# Designing an antibody Fv against LexA

The target is the SOS-response repressor and protease LexA from Edwardsiella: MVLTKKQEGVLSFISDFIAANGFPPTRAEIARGIGFRSPNAAEDHLKALSRSGAIELIRGTARGIRIRETA

The starting Fv, numbered sequentially along each chain: VH: EVQLVQSGAEVKKPGSSVKVSCKASGGSFSKYTISWVRQAPGQGLEWMGAIVALYDWTNYAQKFQGRVTITADESTSTAYMELSSLRSEDTAVYYCARLGPPIKSFEYWGQGTLVTVSS VL: NFMLTQPHSVSESPGKTVTISCTRSSGRILSSPIQWYQQRPGSAPTTVIYEGTKRLSGVPDRFSGSIDSSSNSASLTISGLKTEDEADYYCQSLDLSLIDYVFGGGTKLTVL

Backbone model:
Amino acid sequence: MVLTKKQEGVLSFISDFIAANGFPPTRAEIARGIGFRSPNAAEDHLKALSRSGAIELIRGTARGIRIRETA
Amino acid sequence: EVQLVQSGAEVKKPGSSVKVSCKASGGSFSKYTISWVRQAPGQGLEWMGAIVALYDWTNYAQKFQGRVTITADESTSTAYMELSSLRSEDTAVYYCARLGPPIKSFEYWGQGTLVTVSS
Amino acid sequence: NFMLTQPHSVSESPGKTVTISCTRSSGRILSSPIQWYQQRPGSAPTTVIYEGTKRLSGVPDRFSGSIDSSSNSASLTISGLKTEDEADYYCQSLDLSLIDYVFGGGTKLTVL
């Protein structure tokens, strides 16, 4: 699994947010924290991270992001 | 200063339920994660689950899924943990605890509530 | 799911140094931050170290934390031991996939 530097930054932000707060961030919180212009830009990176196996996206639940332990 | 004050000790029979309260004072309640952690006599700490009242977000440890329900009342700044189908191995001190962002640890703890399950 | 393994007990004389280990059973120790708590009998735990190495405000600098990724472990080191350091110590990590907090089994420190 190879991540871009921006994808690594997004993953690191999510991990730190969960560790500090105890719940996953929203797309808007990710966009604000990283400096993306919109939650849609955050969503594109989340989909890429999910395809690579770095995260799991859980539909139908608020804050449905989980970090996957890499093998 | 943030303080967490819990309800008093309880004695319960097997098969019953217990509901422990945790009242927060001295700071904001609803935007912070309130966790429940238990400790059986002479044993270690075991995380049970958490709630964030502002987002109505809950998460439970797999071991307790289906038996634990964590709720909150924003108007009284109180979180509740209810554990059902009690067994003797559920005898423990039950703590509520709050994460202290940006510090990534449980910074504030209640005094603990002893729940004894015996016939 | 992973476990954090600690020695059941450690002891050392006042003024000496003790190290308490915390070994992660699966996955990497660096995947999540490590916290250390002190617990005295009859009391709730209190934070000593967070994020592996950072002391909570008010914690003496004789307490230090470290991470050894080659042994997949964290350590709490207490130098200049005092009798007041006698307590149970727990490491704790976060399972980021479950958002589940994992505590080590605890270590009883006796200061002889």
């Amino acid at each position: 699994m190879v991540l871009t530097k921006k994808q690594e930054g997004v993953l690191s932000f999510i991990s730190d947010f969960i560790a500090a707060n105890g719940f996953p961030p929203t797309r808007a919180e990710i966009a604000r924290g990283i400096g993306f212009r919109s939650p849609n830009a955050a969503e594109d990176h989340l989909k890429a991270l999910s395809r690579s196996g770095a995260i799991e996206l859980i539909r139908g639940t608020a804050r449905g992001i989980r970090i996957r332990e890499t093998a | 200063e943030v303080q967490l004050v819990q309800s008093g000790a309880e004695v319960k029979k097997p098969g019953s339920s217990v509901k422990v309260s945790c009242k927060a004072s001295g700071g904001s309640f609803s935007k912070y994660t309130i966790s429940w952690v238990r400790q059986a006599p002479g044993q270690g700490l075991e995380w049970m689950g958490a709630i964030v009242a502002l987002y109505d977000w809950t998460n439970y440890a797999q071991k307790f899924q289906g038996r634990v329900t964590i709720t909150a009342d924003e108007s009284t700044s109180t979180a509740y943990m209810e554990l059902s189908s009690l067994r003797s191995e559920d005898t423990a001190v039950y703590y509520c605890a709050r994460l202290g962002p940006p510090i990534k640890s449980f910074e504030y703890w209640g005094q603990g509530t002893l729940v004894t399950v015996s016939s | 799911n992973f476990m954090l393994t600690q020695p059941h007990s450690v002891s050392e004389s006042p003024g000496k140094t003790v190290t308490i280990s915390c070994t992660r059973s699966s996955g990497r120790i660096l995947s999540s931050p490590i916290q250390w708590y002190q617990q005295r009998p009859g009391s709730a735990p209190t934070t000593v170290i967070y994020e592996g190495t950072k002391r909570l405000s008010g914690v003496p600098d004789r307490f230090s934390g470290s991470i050894d990724s080659s042994s997949n472990s964290a350590s709490l080191t207490i130098s200049g031991l005092k009798t007041e350091d006698e307590a149970d110590y727990y490491c704790q990590s976060l399972d980021l996939s479950l958002i589940d907090y994992v505590f080590g089994g605890g270590t009883k420190l006796t200061v002889l």

All structures and binding outcomes here are computed predictions, and none is measured in an experiment.

## Around the target helix and Phe23

Heavy-chain Asn59 grazes target Arg66, and light-chain Leu94 rests on target Ile18 and Ala19. Is heavy-chain N59G with light-chain L94F predicted to improve on the starting design?

Result: No, it is a step backward. Gly59 has no steady contact, and Phe94 keeps only Ile18. The pose shifts, and the heavy chain loses contacts with target Asn21 and Gly22. That may explain the decline, but neither edit can be blamed alone.

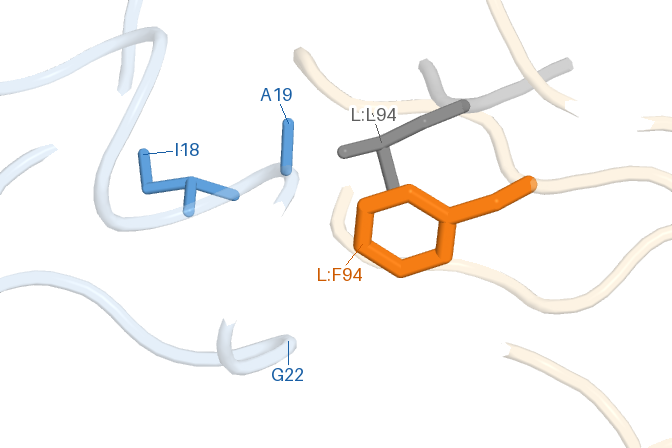
Light-chain L94F, with the old side chain gray, the new one orange, and target Ile18, Ala19 and Gly22 blue. Throughout, dashed lines are the polar contacts of just the one model drawn; the description keeps to bonds found in a majority of the models.

Heavy-chain Leu99 lies against target Asn21, while light-chain Ser97 hydrogen-bonds with target Ile67, backbone to backbone. What is the predicted verdict on heavy-chain L99F with light-chain S97T?

Result: Neutral. Thr97 still bonds to the Ile67 backbone. Phe99 only skims the helix, while heavy-chain Pro101 moves from target Ala20 to Asn21, perhaps compensating.

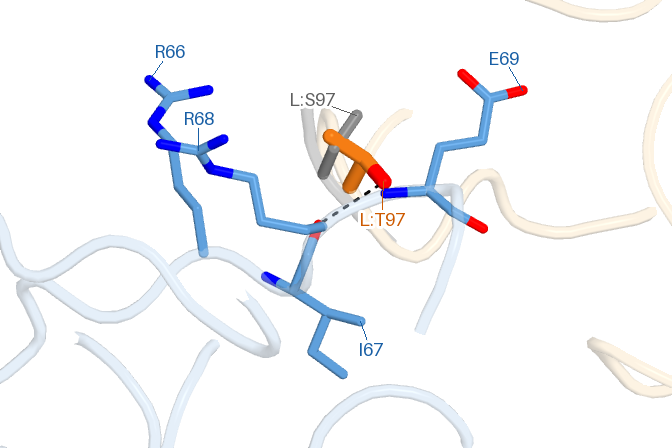
Light-chain S97T beside target Arg66, Ile67, Arg68 and Glu69.

Heavy-chain Tyr55 contacts target Phe23 and Arg63, and light-chain Leu94 contacts target Ile18 and Ala19. Is predicted binding weaker or stronger with heavy-chain Y55D and light-chain L94F?

Result: Neither. Asp55 gives up Phe23 but forms a salt bridge with Arg63, and Phe94 keeps the leucine's partners. Salt bridges to target Asp16 and Glu69 disappear, so gains and losses may cancel.

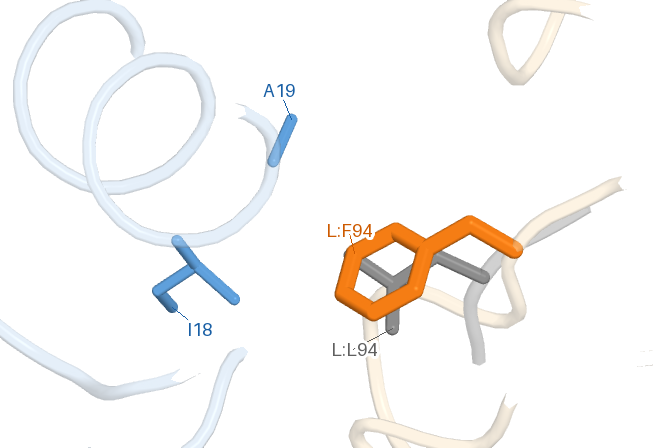
Light-chain L94F beside target Ile18 and Ala19.

## CDR-L1, CDR-H2 and their neighbors

Light-chain Ser31, in CDR-L1, just reaches target Glu69. Is light-chain S31R predicted to be an improvement?

Result: Yes, and this variant becomes the best design so far. Arg31 only brushes target Glu69 and Thr70, while heavy-chain Lys104 loses its salt bridge with target Asp16. The contacts do not explain the gain, though a positive charge near Glu69 may provide longer-range attraction.

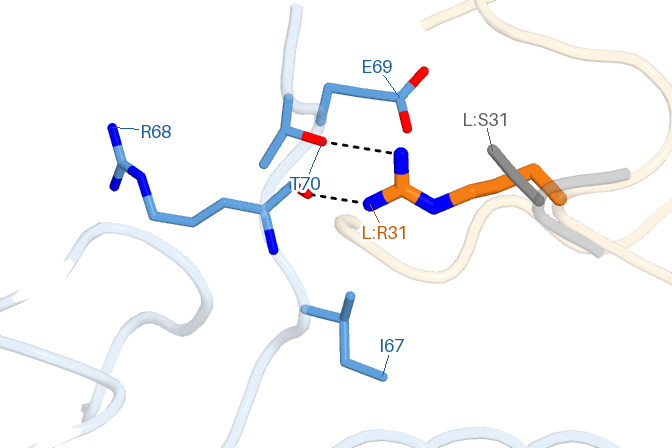
Light-chain S31R with target Ile67, Arg68, Glu69 and Thr70.

Heavy-chain Tyr55 lies on target Phe23 and Arg63, and light-chain Leu96 nestles among target Ser15, Ile18 and Ile67. What is the predicted verdict on heavy-chain Y55L with light-chain L96V?

Result: Detrimental. Leu55 keeps the tyrosine's partners, but Val96 contacts target Ile18 and Ala19, leaving Ser15 and Ile67. Heavy-chain contacts with target Asn21 and Gly22 also vanish. Valine may be too short to span helix and strand, although its effect is not isolated.

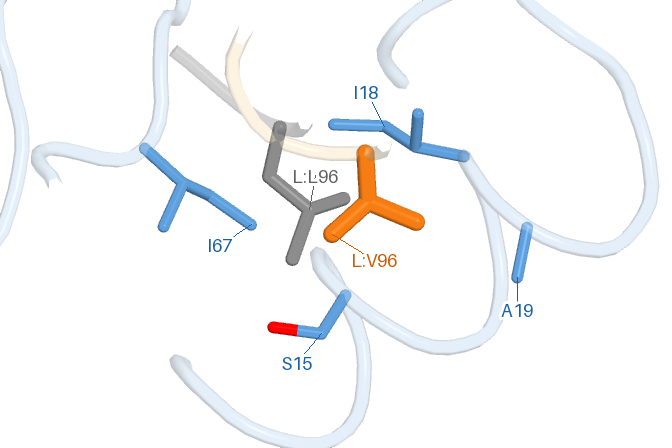
Light-chain L96V among target Ser15, Ile18, Ala19 and Ile67.

Heavy-chain Asn59, in CDR-H2, makes only glancing contact with target Arg66. Is binding expected to be weaker or stronger with heavy-chain N59M?

Result: Much weaker, by prediction. Met59 grazes target Gly22, and light-chain Ser97 loses its backbone bond with target Ile67. Together with the earlier glycine variant, this suggests that the small, polar asparagine helps seat the Fv despite touching so little.

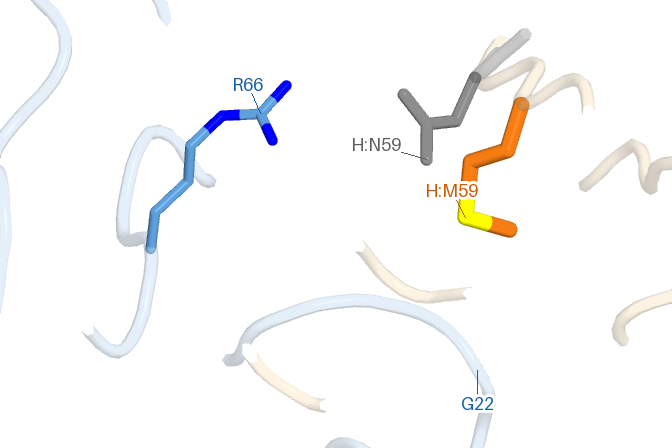
Heavy-chain N59M near target Gly22 and Arg66.

Heavy-chain Tyr55 meets target Phe23 and Arg63, while light-chain Arg31 skims target Glu69 and Thr70. Is heavy-chain Y55F with light-chain R31K predicted to improve on the best design so far?

Result: No, it is roughly equal. Phe55 keeps the same partners, and Lys31 brushes target Glu69 and Ala71. The tyrosine hydroxyl seems dispensable, and lysine may substitute for arginine because it preserves the charge.

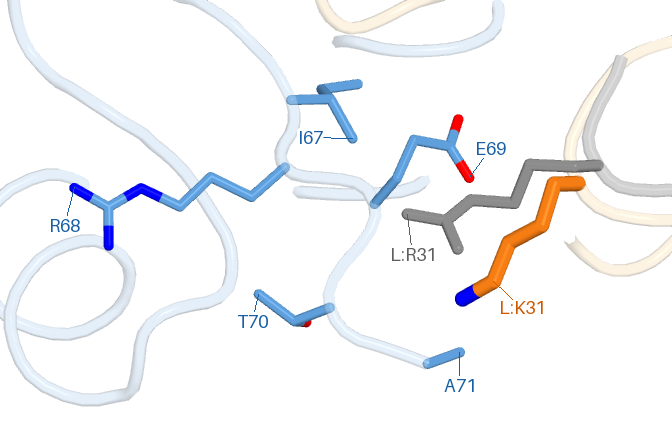
Light-chain R31K alongside target Ile67 through Ala71.

## The end of the helix and the adjoining loops

Heavy-chain Thr33 hydrogen-bonds to the backbone of target Asn21, and heavy-chain Gly100 has no lasting target contact. What is the predicted verdict on heavy-chain T33A and G100N together?

Result: Beneficial, and both edits are carried forward with light-chain S31R. Ala33 gives up the hydrogen bond and only grazes Asn21. Asn100 brushes target Ala20, and heavy-chain Pro101 settles back onto that residue. CDR-H3 may fit the helix end better, but neither edit can take sole credit.

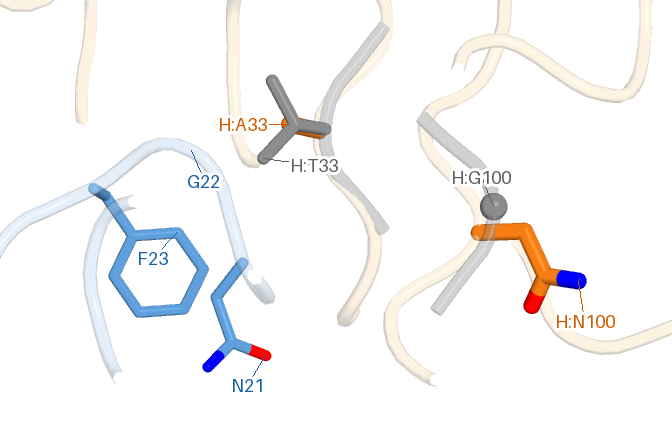
Heavy-chain T33A and G100N with target Asn21, Gly22 and Phe23.

Heavy-chain Tyr55 still rests against target Phe23 and Arg63. Is predicted binding weaker or stronger with heavy-chain Y55R?

Result: Neither. Arg55 keeps the Phe23 contact but puts its positive charge near that of Arg63. Light-chain Ser26 gains a hydrogen bond to target Glu69, and light-chain Leu96 a backbone bond with target Ile67, possibly offsetting the repulsion.

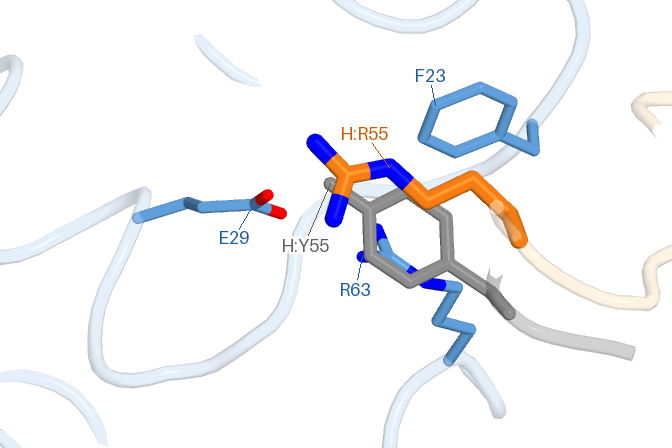
Heavy-chain Y55R near target Phe23, Glu29 and Arg63.

## CDR-L3 and the surrounding contacts

Light-chain Gly27 has no stable target contact, while light-chain Leu96 touches target Ser15, Ile18 and Ile67. Are light-chain G27A and L96F together predicted to be an improvement?

Result: No, the variant is about equal. Ala27 grazes target Glu69 and Thr70, and Phe96 adds target Ala19 to the leucine's partners. The site seems to accept a larger hydrophobic side chain without rewarding it.

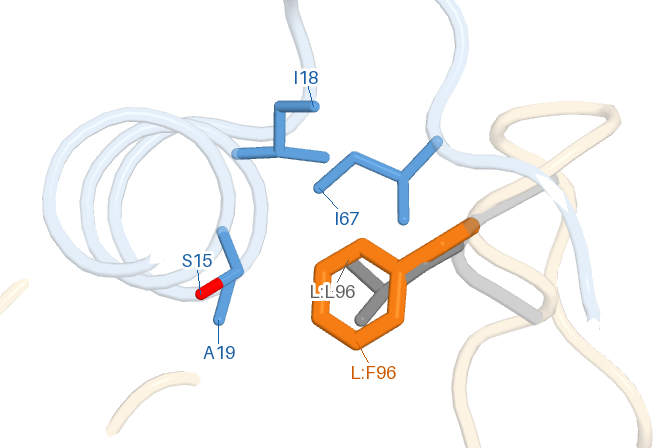
Light-chain L96F among target Ser15, Ile18, Ala19 and Ile67.

Heavy-chain Val52 sits against target Phe23, and in the best design so far light-chain Ser97 hydrogen-bonds to target Glu69. What is the predicted verdict on heavy-chain V52Y with light-chain S97R?

Result: Detrimental. Tyr52 reaches target Phe23 and Arg63, but heavy-chain Tyr55 comes off Phe23. Arg97 loses the hydrogen bond and only skims target Arg66, Ile67 and Glu69. Crowding in CDR-H2, the lost bond or both could be responsible.

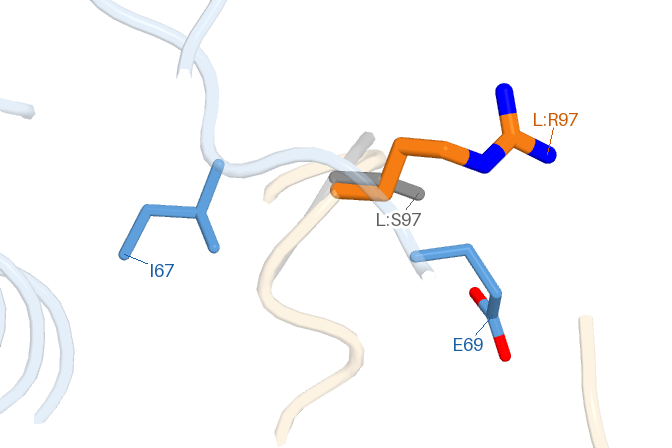
Light-chain S97R beside target Ile67 and Glu69.

Heavy-chain Leu99 leans on target Asn21, and light-chain Leu98 just reaches target Arg66. Is binding expected to be weaker or stronger with heavy-chain L99D and light-chain L98Q?

Result: Predicted binding is far weaker. Asp99 only brushes target Ala20, Asn21 and Gly22, Gln98 has no steady contact, and heavy-chain Pro101 leaves Ala20. A carboxylate with no positive partner is costly to shield from water, which may contribute, though the edits are not separated.

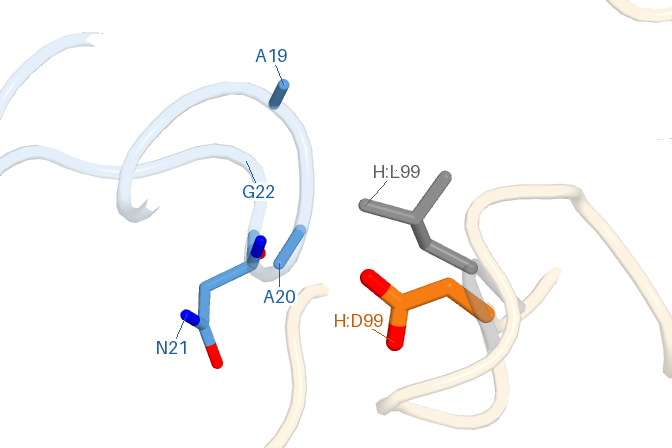
Heavy-chain L99D facing target Ala19, Ala20, Asn21 and Gly22.

Light-chain Arg31 now hydrogen-bonds to the backbone of target Arg68, and light-chain Leu94 covers target Ile18 and Ala19. Are light-chain R31I and L94K together predicted to improve the design?

Result: No, they are a large step backward. Ile31 lies against target Glu69 without the hydrogen bond, and Lys94 touches target Ile18 and Gly22. The variant removes a positive charge near an acid and adds one at a nonpolar patch, and either change could hurt.

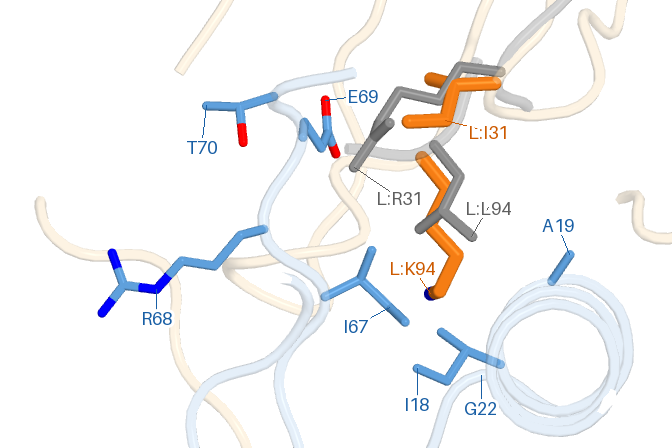
Light-chain L94K and R31I with target Ile18, Ala19, Gly22, Arg68 and Glu69.

## CDR-H3 and the light chain along the helix

Heavy-chain Pro101 rests on target Ala20, and heavy-chain Lys104 on target Ala19 and Ala20. What is the predicted verdict on heavy-chain P101L and K104Y together?

Result: Strongly detrimental. Leu101 and Tyr104 keep the same partners, so the contacts do not explain it. Proline's rigidity may shape the loop, or lysine's charge may matter near target Asp16.

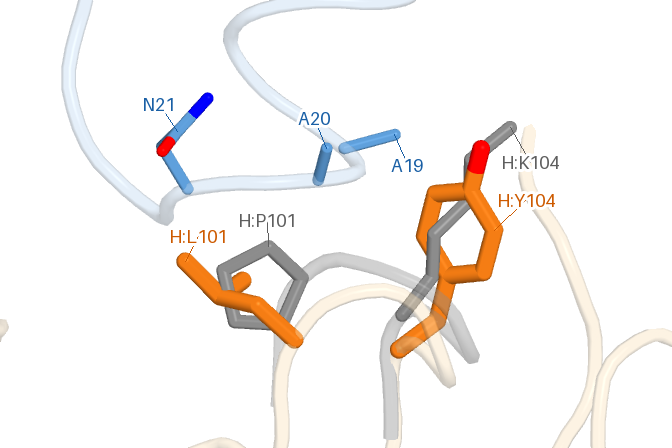
Heavy-chain K104Y and P101L beside target Ala19, Ala20 and Asn21.

Light-chain Leu30, in CDR-L1, makes no consistent target contact. Is predicted binding weaker or stronger with light-chain L30I?

Result: Neither. Ile30 also stays clear of the target, and exchanging similar side chains there probably changes little.

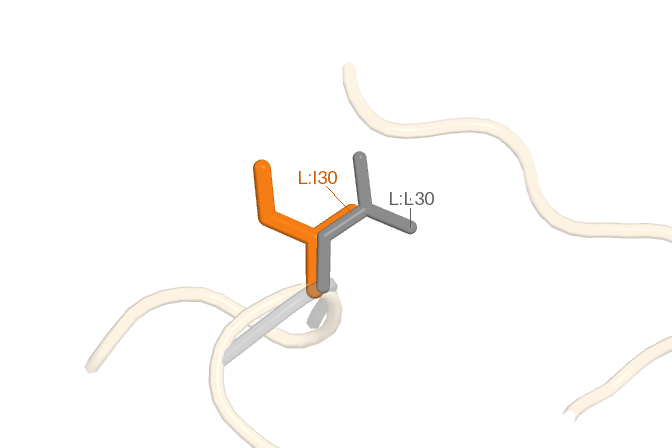
Light-chain L30I, with no target residue near enough to draw.

Heavy-chain Pro101 contacts target Ala20, and light-chain Leu96 contacts target Ser15, Ile18 and Ile67. Is heavy-chain P101F with light-chain L96M predicted to be an improvement?

Result: No, it is a step backward. Met96 keeps the leucine's partners, and Phe101 adds target Asn21. Both variants lacking Pro101 fare worse, which suggests that its backbone constraint matters, though each carries a second edit.

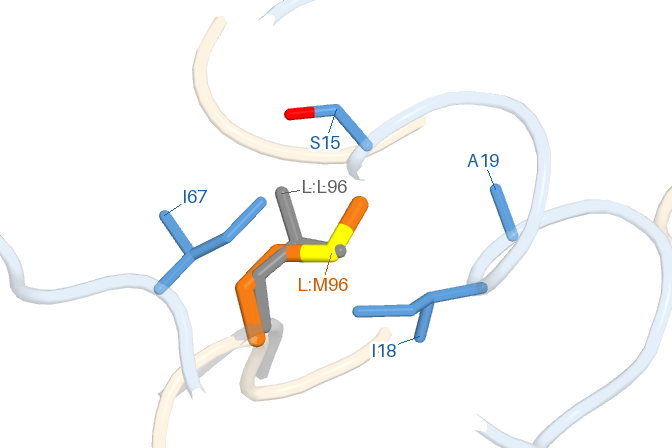
Light-chain L96M among target Ser15, Ile18, Ala19 and Ile67.

## The target surface from Ala19 to Phe23

Heavy-chain Tyr55 lies against target Phe23 and Arg63, while light-chain Asp100 has no steady target partner. What is the predicted verdict on heavy-chain Y55R with light-chain D100T?

Result: Beneficial, and both edits are kept. Arg55 again sits on Phe23 near Arg63, and the light-chain bonds to target Glu69 and Ile67 seen with Y55R alone return. Heavy-chain Trp57 now hydrogen-bonds to the backbone of target Gly22. Since Y55R alone is neutral, D100T appears to make the difference, by itself or in combination. Thr100 has no steady contact either, so its effect is presumably indirect.

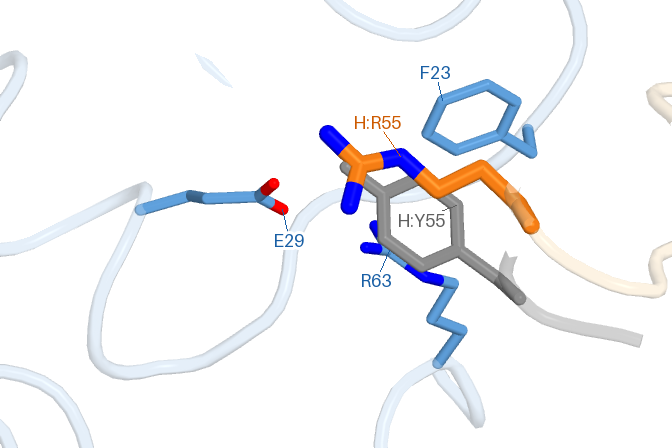
Heavy-chain Y55R with target Phe23, Glu29 and Arg63.

Heavy-chain Leu99 contacts target Asn21, and light-chain Pro33 contacts target Ala19. Is binding expected to be weaker or stronger with heavy-chain L99W and light-chain P33M?

Result: Far weaker in the prediction. Met33 keeps Ala19, and Trp99 keeps Asn21 while hydrogen-bonding to the backbone of target Ala20. However, heavy-chain Pro101 leaves Ala20, and hydrogen bonds to target Gly22 and Glu69 are lost. The added bulk or the loss of proline may unsettle neighboring loops.

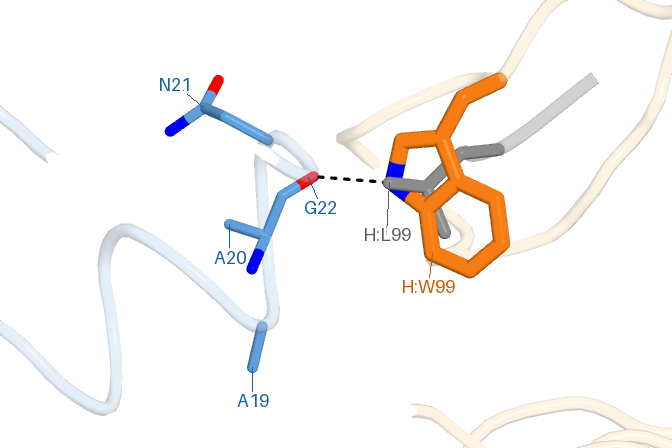
Heavy-chain L99W facing target Ala19, Ala20, Asn21 and Gly22.

## The whole interface

The best design overall carries heavy-chain T33A, Y55R and G100N with light-chain S31R and D100T. It is predicted to be far better than the start, and its interface is modelled with confidence.

Its sequence is: VH: EVQLVQSGAEVKKPGSSVKVSCKASGGSFSKYAISWVRQAPGQGLEWMGAIVALRDWTNYAQKFQGRVTITADESTSTAYMELSSLRSEDTAVYYCARLNPPIKSFEYWGQGTLVTVSS VL: NFMLTQPHSVSESPGKTVTISCTRSSGRILRSPIQWYQQRPGSAPTTVIYEGTKRLSGVPDRFSGSIDSSSNSASLTISGLKTEDEADYYCQSLDLSLITYVFGGGTKLTVL

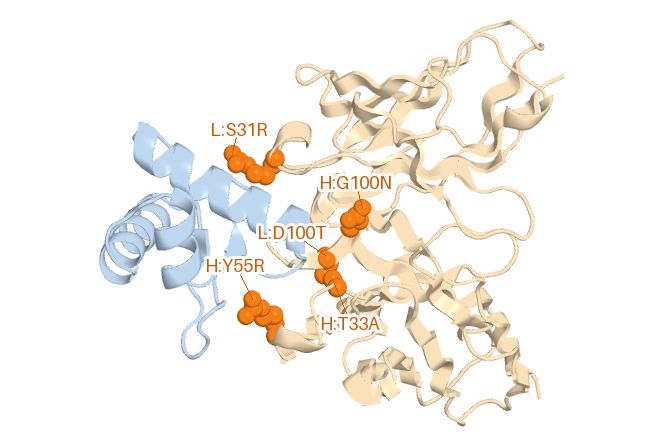
The final complex, with the target pale blue, the binder pale orange and side chains that differ from the start as orange spheres.

The predictions favor nonpolar cover for the target helix from Ser15 to Asn21. Light-chain Pro33, Leu94, Leu96 and Ile99 supply it, together with heavy-chain Leu99 and Pro101, while heavy-chain Lys104 pairs with target Asp16. Light-chain position 96 appears to need a hydrophobic side chain long enough to reach target Ile67, whose backbone bonds with those of light-chain Leu96 and Ser97.

At target Phe23, the favored design has compact heavy-chain Val52 and aromatic Trp57, while heavy-chain position 55 tolerates varied chemistry. At the margins, the predictions favor a positive charge at light-chain position 31, asparagine at heavy-chain position 59 and, alongside heavy-chain Arg55, threonine over aspartate at light-chain position 100.

The clearest edit to avoid is heavy-chain N59M. Paired edits also argue, less certainly, against charge at light-chain position 94 or heavy-chain position 99, against replacing the prolines that face the helix, and against bulk that gains a contact by displacing its neighbors.